Biochemist: The target is an MrcB family domain-containing protein from Staphylococcus, possibly just one domain of it, and the binder is a nanobody.

Target sequence: MIKDIKNVLNLIKMKNSEDVRTNKDWDLSDKYSSIIEELLPKQLENLSYNKDLSTTGSVGKGNYSMVPWVTTFNTNITKSTQKGYYIVYLFHPEGKGVYLSLNQGWSEIKEKTLGVKKAKEKALALSKYLASYLDDNNFEVGRFYYSNNKDSKYDKSDLPSGYAHGSIIYKYYDFETEVYTEDMMISDSKERFKFLTG

Starting nanobody: QVQLVESGGGLVQPGGSLRLSCAASGFTFSNSNMNWYRQVPGQGLEWVTSIRSRGYIEYADSVKGRFTVSRDNPKSTVSLQMNSLKPEDTGVYYCMAKDVQYPEIKHWGQGTQVTVSS

Folding the sequences together gives this model.
């Protein structure tokens, strides 16, 4: 699992340095989509042993997304990152690390709220409220930022910033400065999958 | 005017104990993951332990069972109790704070020397 995560992070850095926007312009596109959409999902499904849990990944629709992801769904709750609750690996848009997060989709809030900024504020308020019912001191509460500049293009974009506001609890794995064990990341994932089945 | 000040280092015999302290100021301590690193002579910087903002603790295998980390959010301090010290624990110990929301924001102390020698 960690080897494939590191391969994704390196591919994100290469994609950015080459200013790649779509799979049509990149000779590594098959490798990139295969790891995110096939290899990592299969590895995560093997951890759960649960017929209701399904894991899928996305590199984006048409254009590559700024934040590619791998999401474990309870298919009785949702099959979409835009609604319900799910467990997601969110890859840092500059390939610096990965977030493991219990997220809520916010499309319903977005539809019922005038203005994206206010919808994000409502999503954050709901995320903090839901987090208050969880007893998990290993994961963080509150919105996260992709860089130390809160006005970065990632933190101002609707979808990347939406994931950060929809995070109920999260843990960031900083692959730039820290070393993680396979067992730690597997345990972190398995313990959070319980929130989907519990 | 962010500061992290380590103290409590010194010379100790093998099997001895030391208690390190790190006093923090100029930032929101309770919204930081606190870490101890050490610079071992002839080697790079080595992670020792972390105590997360909400209290979760992790140790490097080399210190597990011998070292105990703690934090006091009202006093803005993190402490490292080091027991059963070995010559290989010799080094400069650094306190590091990583912001929970902005993980690229990191603050380092100046270090305190720990020497384990007969």

Where does the nanobody sit?

Structural biologist: Against a target strand carrying Y170 to D174 and several loops, including those around K96, E140, Y145 and E178. Numbering is sequential along each chain, with no antibody scheme. All structures and binding effects here are computed, not measured.

Biochemist: What does R52Y/K98R do, in CDR2 and CDR3?

Structural biologist: Its predicted effect is negative. Binder R52 forms a salt bridge with target E140 and hydrogen-bonds to the N138 backbone, whereas tyrosine only rests against K171. Binder R98 keeps the salt bridges to target D174 and E178 and adds a hydrogen bond to T177. That suggests the cost lies at 52, though the changes aren't separated.

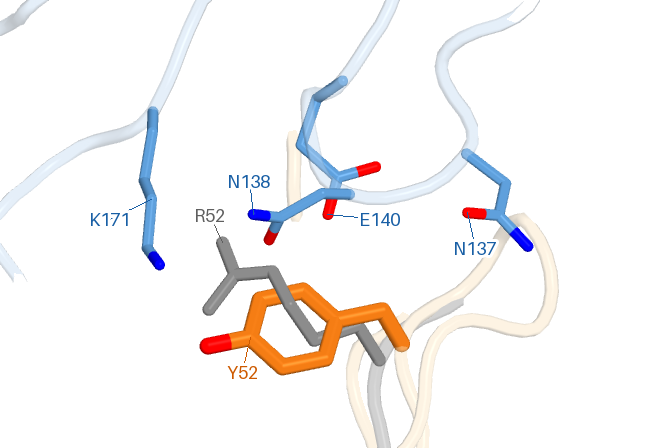
R52Y near target N138, E140 and K171, with the old side chain gray, the new one orange and target residues blue. Dashes in these pictures mark polar contacts in a single prediction; the text counts only contacts that most of the models share.

Biochemist: And K98R with Y56G, in CDR2?

Structural biologist: The predicted effect is about neutral, so the starting design stays. Binder Y56 lies against target N137 and N138, and glycine trades that for a backbone-to-backbone hydrogen bond with N137. Binder R98 again keeps both salt bridges. The changes could each be harmless, or could cancel.

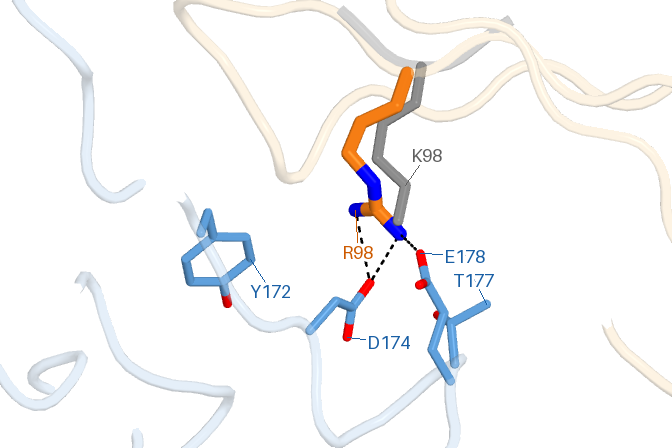
K98R beside target D174, T177 and E178.

Biochemist: What about Y102G/E104D, in CDR3?

Structural biologist: Strongly negative, in the prediction. Binder Y102 originally fits against target Y145, N148 and K150, while binder E104 pairs with target K96. The mutant can't be placed reliably, so its contacts are unknown. Losing the ring and loosening the loop is a plausible cause.

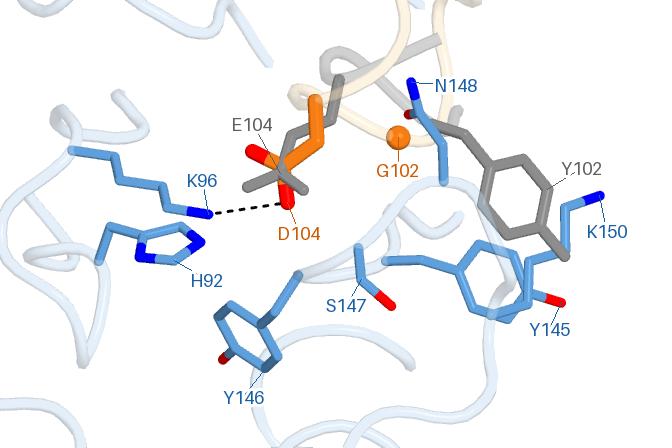
Y102G/E104D with target K96, Y145, N148 and K150.

Biochemist: How does S53Y/R54H fare, in CDR2?

Structural biologist: It has a large negative predicted effect. Binder S53 hydrogen-bonds to target E140, and binder R54 to the backbone of target D136 and F139. Two rings may fit poorly where a small hydroxyl and a long, flexible donor sit, but there is no dependable pose to confirm it.

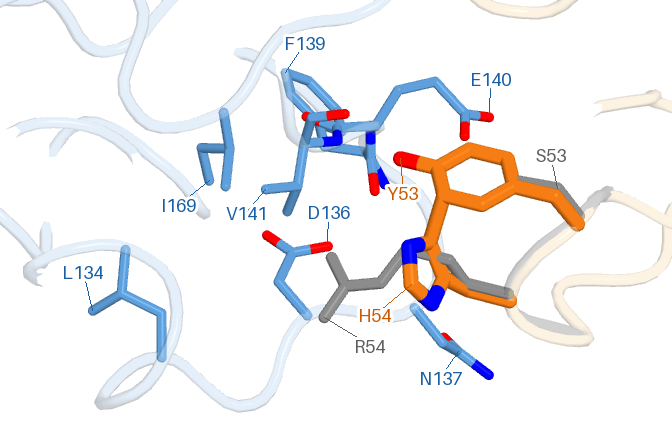
S53Y/R54H laid onto the earlier pose, near target D136, F139 and E140.

Biochemist: And R54Y/Y102F?

Structural biologist: The predicted effect is strongly negative, and the placement again uncertain. Phenylalanine keeps the ring that meets target Y145, while tyrosine cannot reproduce arginine's several hydrogen-bond donors. I suspect binder position 54, though the lost hydroxyl at 102 could contribute.

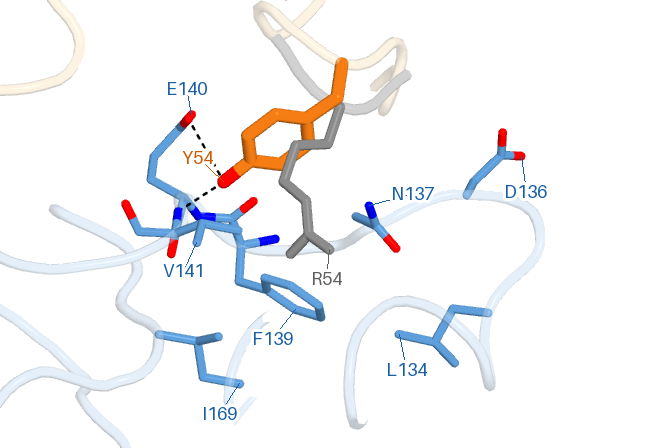
R54Y with target D136, N137, F139 and V141.

Biochemist: What does N33Y do, in CDR1?

Structural biologist: Its predicted effect is positive, making this the best design so far. Binder N33 hydrogen-bonds to target E140, whereas the tyrosine only grazes Y172. Binder R52 also loses its links to target N138 and E140. In exchange, the binder's framework engages: Y37 hydrogen-bonds to target T177, and W47 meets target E178. The benefit therefore seems indirect, arising from how the nanobody settles.

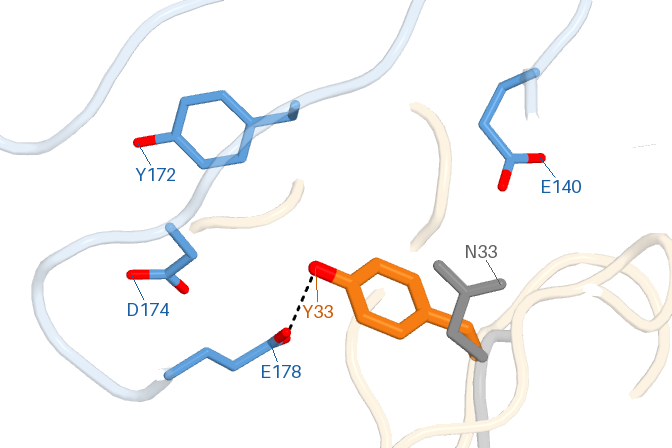
N33Y among target E140, Y172, D174 and E178.

Biochemist: Keeping Y33, what about S53N/I105S, in CDR2 and CDR3?

Structural biologist: The prediction is sharply negative. Asparagine preserves the hydrogen bond from binder position 53 to target E140, but serine hardly reaches target N148, which isoleucine covers. Binder K98 also loses a hydrogen bond to target T177. Thinner CDR3 packing may be responsible.

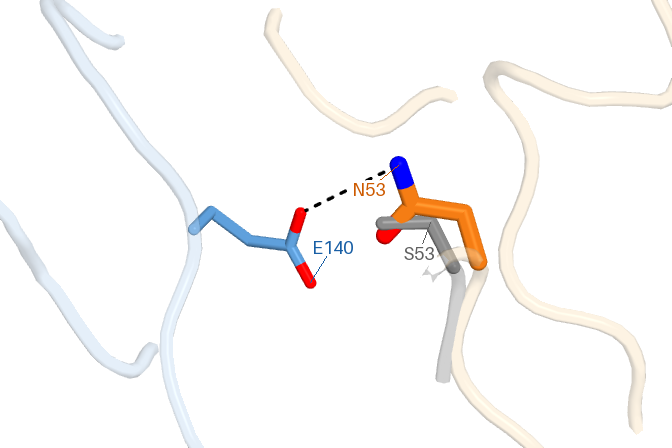
S53N beside target E140.

Biochemist: And I57T/E104D, in those same loops?

Structural biologist: This mutant has a positive predicted effect, and both changes carry forward. Neither residue at binder position 57 makes steady contact. Binder D104 keeps the salt bridge to target K96 while shedding glutamate's contacts with S147 and N148. Binder E58 also no longer sits near target D188, perhaps easing repulsion, but the contacts don't clearly explain the gain.

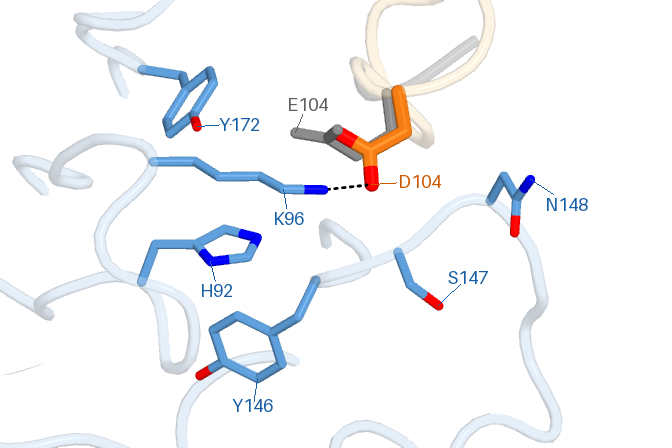
E104D with target K96, S147 and N148.

Biochemist: What does Y56G do by itself on that design?

Structural biologist: Alone, its predicted effect is negative. Glycine makes its backbone hydrogen bond to target N137, but the ring's packing against N137 and N138 goes. Binder R54 loses hydrogen bonds to the same target loop, and binder E58 approaches target D188 again. One new bond apparently doesn't repay all that.

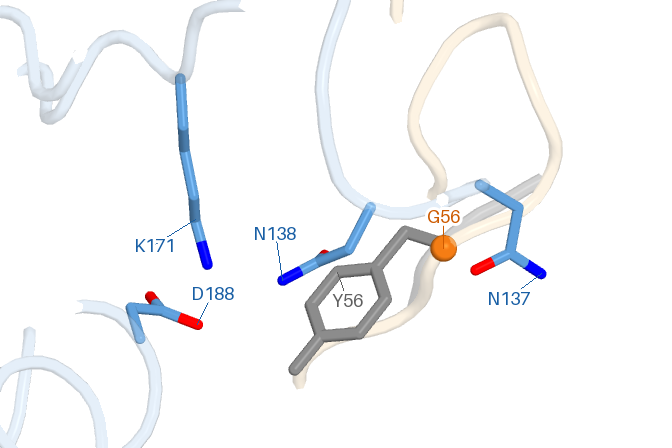
Y56G near target N137, N138 and D188.

Biochemist: And serine there, Y56S?

Structural biologist: Also negative in the prediction. Serine still touches target N137 and N138 and even adds a hydrogen bond to N138. As with glycine, though, binder R54 loses its bond to the target F139 backbone, so in this design the ring may help position its neighbour.

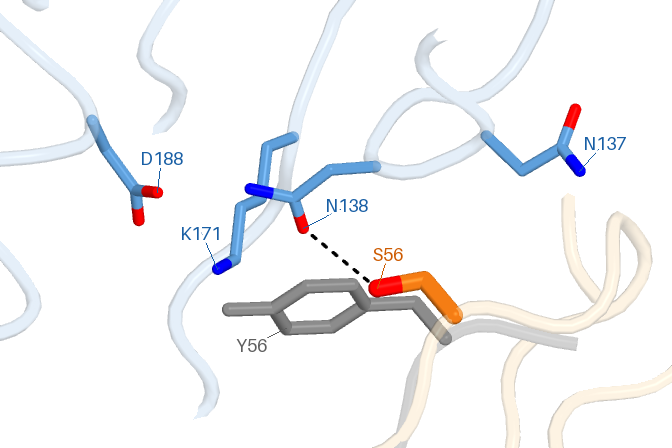
Y56S near target N137, N138 and K171.

Biochemist: What happens with Y33N/D104E, restoring two starting residues?

Structural biologist: A strongly negative effect is predicted. Binder N33 and R52 regain their bonds to target E140, but binder Y37 lets go of target T177. Binder E104 still pairs with target K96, yet also comes near the like-charged E94. Framework contact and the shorter acid seem more valuable than the restored bonds, though their shares can't be separated here.

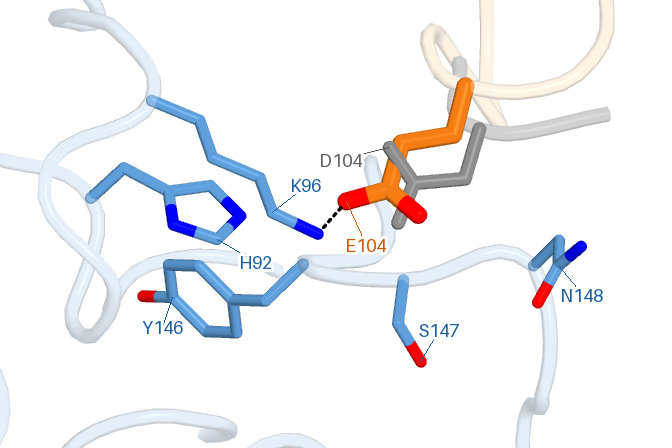
D104E with target H92, K96 and N148.

Biochemist: How about V100P/Y102I, in CDR3?

Structural biologist: The predicted effect is negative, and large. Proline keeps valine's contacts with target E140 and Y170, and isoleucine still meets Y145 and N148, so local contacts explain little. Elsewhere, binder Y33 moves from target E140 to E178, and binder R54 loses two hydrogen bonds. A reshaped CDR3 might disturb the other loops.

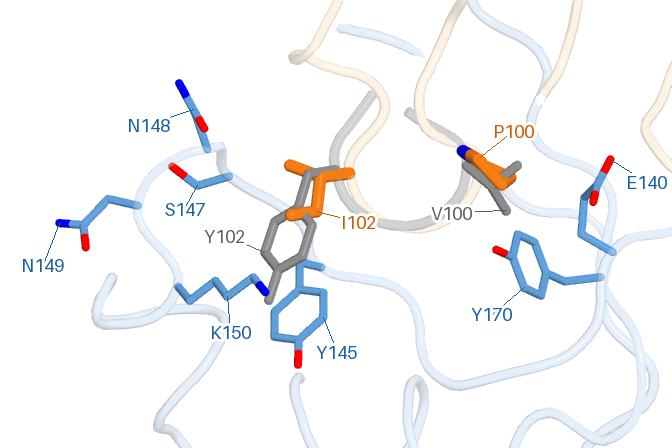
V100P/Y102I with target E140, Y145, N148 and Y170.

Biochemist: And Y56G/E58N, in CDR2?

Structural biologist: Here the predicted effect is positive, and this becomes the best design so far. Binder E58 has a salt bridge to target K171 but sits close to the acidic E178. Neutral asparagine gives up the bridge, hydrogen-bonds to E178 and the V179 backbone, and stays against M184. Binder G56 again swaps ring packing for a backbone bond to target N137. Since Y56G alone is negative on the same design, E58N appears to supply the gain, probably by replacing repulsion with hydrogen bonds.

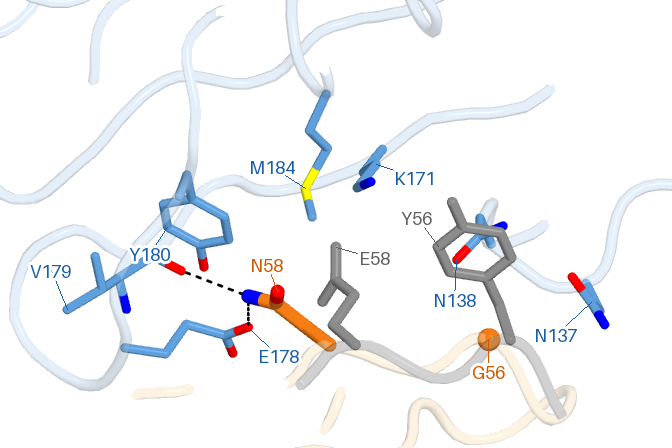
Y56G/E58N with target N137, K171, E178, V179 and M184.

Biochemist: From there, what does G55A/V100D do, in CDR2 and CDR3?

Structural biologist: Its predicted effect is strongly negative. Binder G55 only brushes target N137, while binder V100 rests on target E140. Neither replacement holds a steady contact, the nanobody shifts, and its Y33 and S53 both lose E140. Bringing a carboxylate toward that glutamate is the likely problem, although alanine could also strain CDR2.

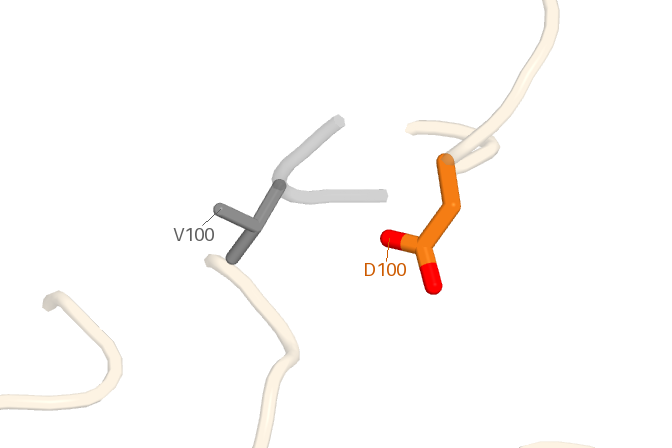
V100D with the old binder laid onto the new pose and no target residue close enough to draw.

Biochemist: What about G55M/Y102W?

Structural biologist: That comes out negative in the prediction. Methionine, like glycine, scarcely meets target N137. Tryptophan keeps tyrosine's partners and adds target S147 and N149, while binder R52 loses touch with target N138. The contacts don't settle the cause, but both mutants that replace binder G55 fare worse, so its flexibility may matter.

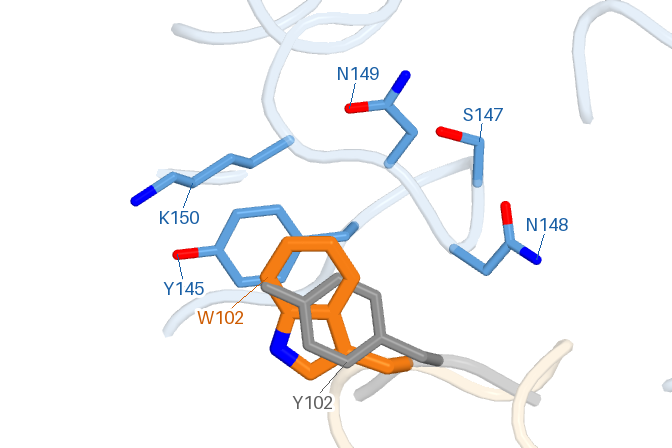
Y102W with target Y145, S147, N148, N149 and K150.

Biochemist: And R54W/P103L, in CDR2 and CDR3?

Structural biologist: The predicted effect is heavily negative, with no trustworthy pose. The changes remove the arginine that bonds to the backbone of target D136 and F139, and the proline lying against target Y172. Every mutant with a ring at binder position 54 lacks a clear placement, which implicates that position, though each carries a second change.

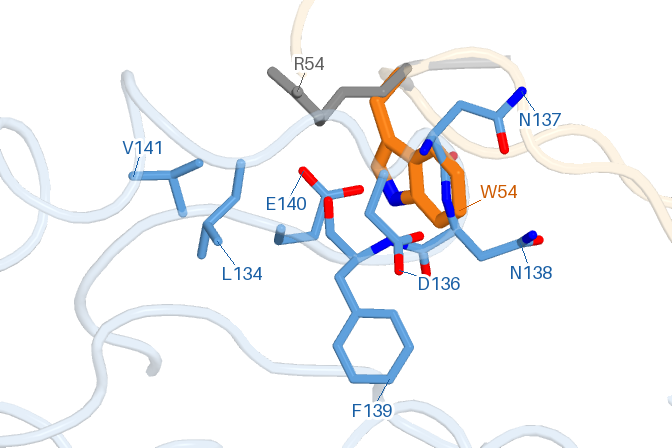
R54W laid onto the earlier pose, near target D136, N137 and F139.

Biochemist: How does S50A/R52N do, in CDR2?

Structural biologist: A negative effect is predicted. Alanine lacks the hydroxyl through which binder S50 bonds to target E178. Binder R52 lies along target N138 and K171 and reaches the Y172 backbone, whereas the shorter asparagine bonds to the backbone of N137 and N138. Those bonds apparently don't make up for the lost reach and hydroxyl.

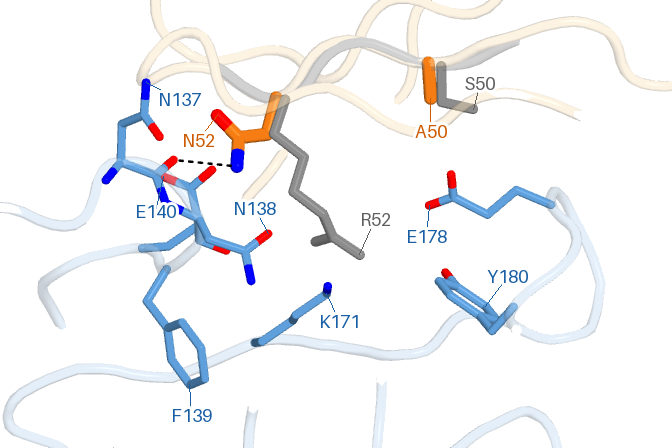
S50A/R52N with target N137, N138, K171 and E178.

Biochemist: And D104P, in CDR3?

Structural biologist: This single change has a large negative predicted effect. Binder D104 forms a salt bridge with target K96 and touches N148, while proline meets only S147. Binder Q101 also stops lying against target Y145. Losing the charge pair probably matters, and proline's backbone restriction may add to the cost.

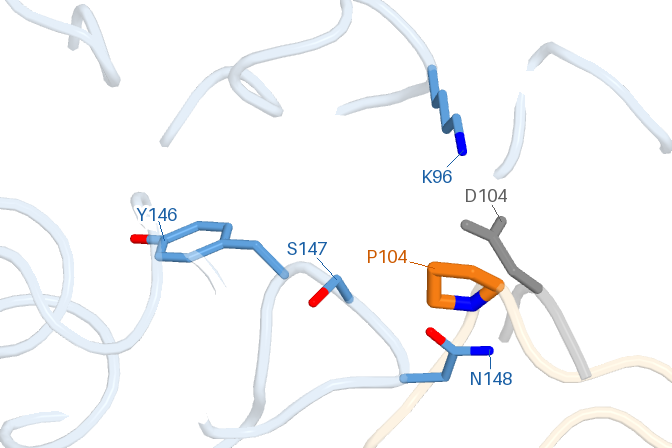
D104P beside target K96, S147 and N148.

Biochemist: Which design is best overall?

Structural biologist: The one carrying N33Y/Y56G/I57T/E58N/E104D. Against the start, the predicted effect is strongly positive, and the interface is modelled with confidence.

Final nanobody: QVQLVESGGGLVQPGGSLRLSCAASGFTFSNSYMNWYRQVPGQGLEWVTSIRSRGGTNYADSVKGRFTVSRDNPKSTVSLQMNSLKPEDTGVYYCMAKDVQYPDIKHWGQGTQVTVSS

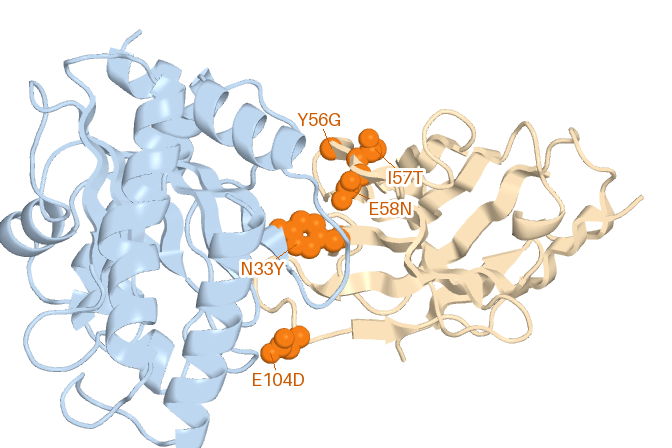
The final complex, with the target pale blue, the binder pale orange and side chains that differ from the start as orange spheres.

Biochemist: So what does this target want from a binder?

Structural biologist: The predictions favor hydrogen-bond donors facing its acids and exposed backbone. In the binder's CDR2, that means S50 and neutral N58 for target E178, S53 for target E140, and long arginines at 52 and 54 for the target backbone. Binder G56 is favored in company with N58. Tyrosine at binder position 33 ends up against target E140 and seems to help framework Y37 and W47 onto the target's T177 loop.

In CDR3, they favor complementary charges: binder K98 opposite target D174, and a short acid at 104 opposite target K96. Between these, binder V100, Y102 and P103 supply nonpolar and aromatic packing against target E140, Y145 and Y172 respectively, while binder I105 covers target N148.

They disfavor proline at binder position 104 and shrinking 56 alone. With less certainty, because the changes come in pairs, they also disfavor rings at 54, an acid at 100, and replacing G55, Y102 or I105.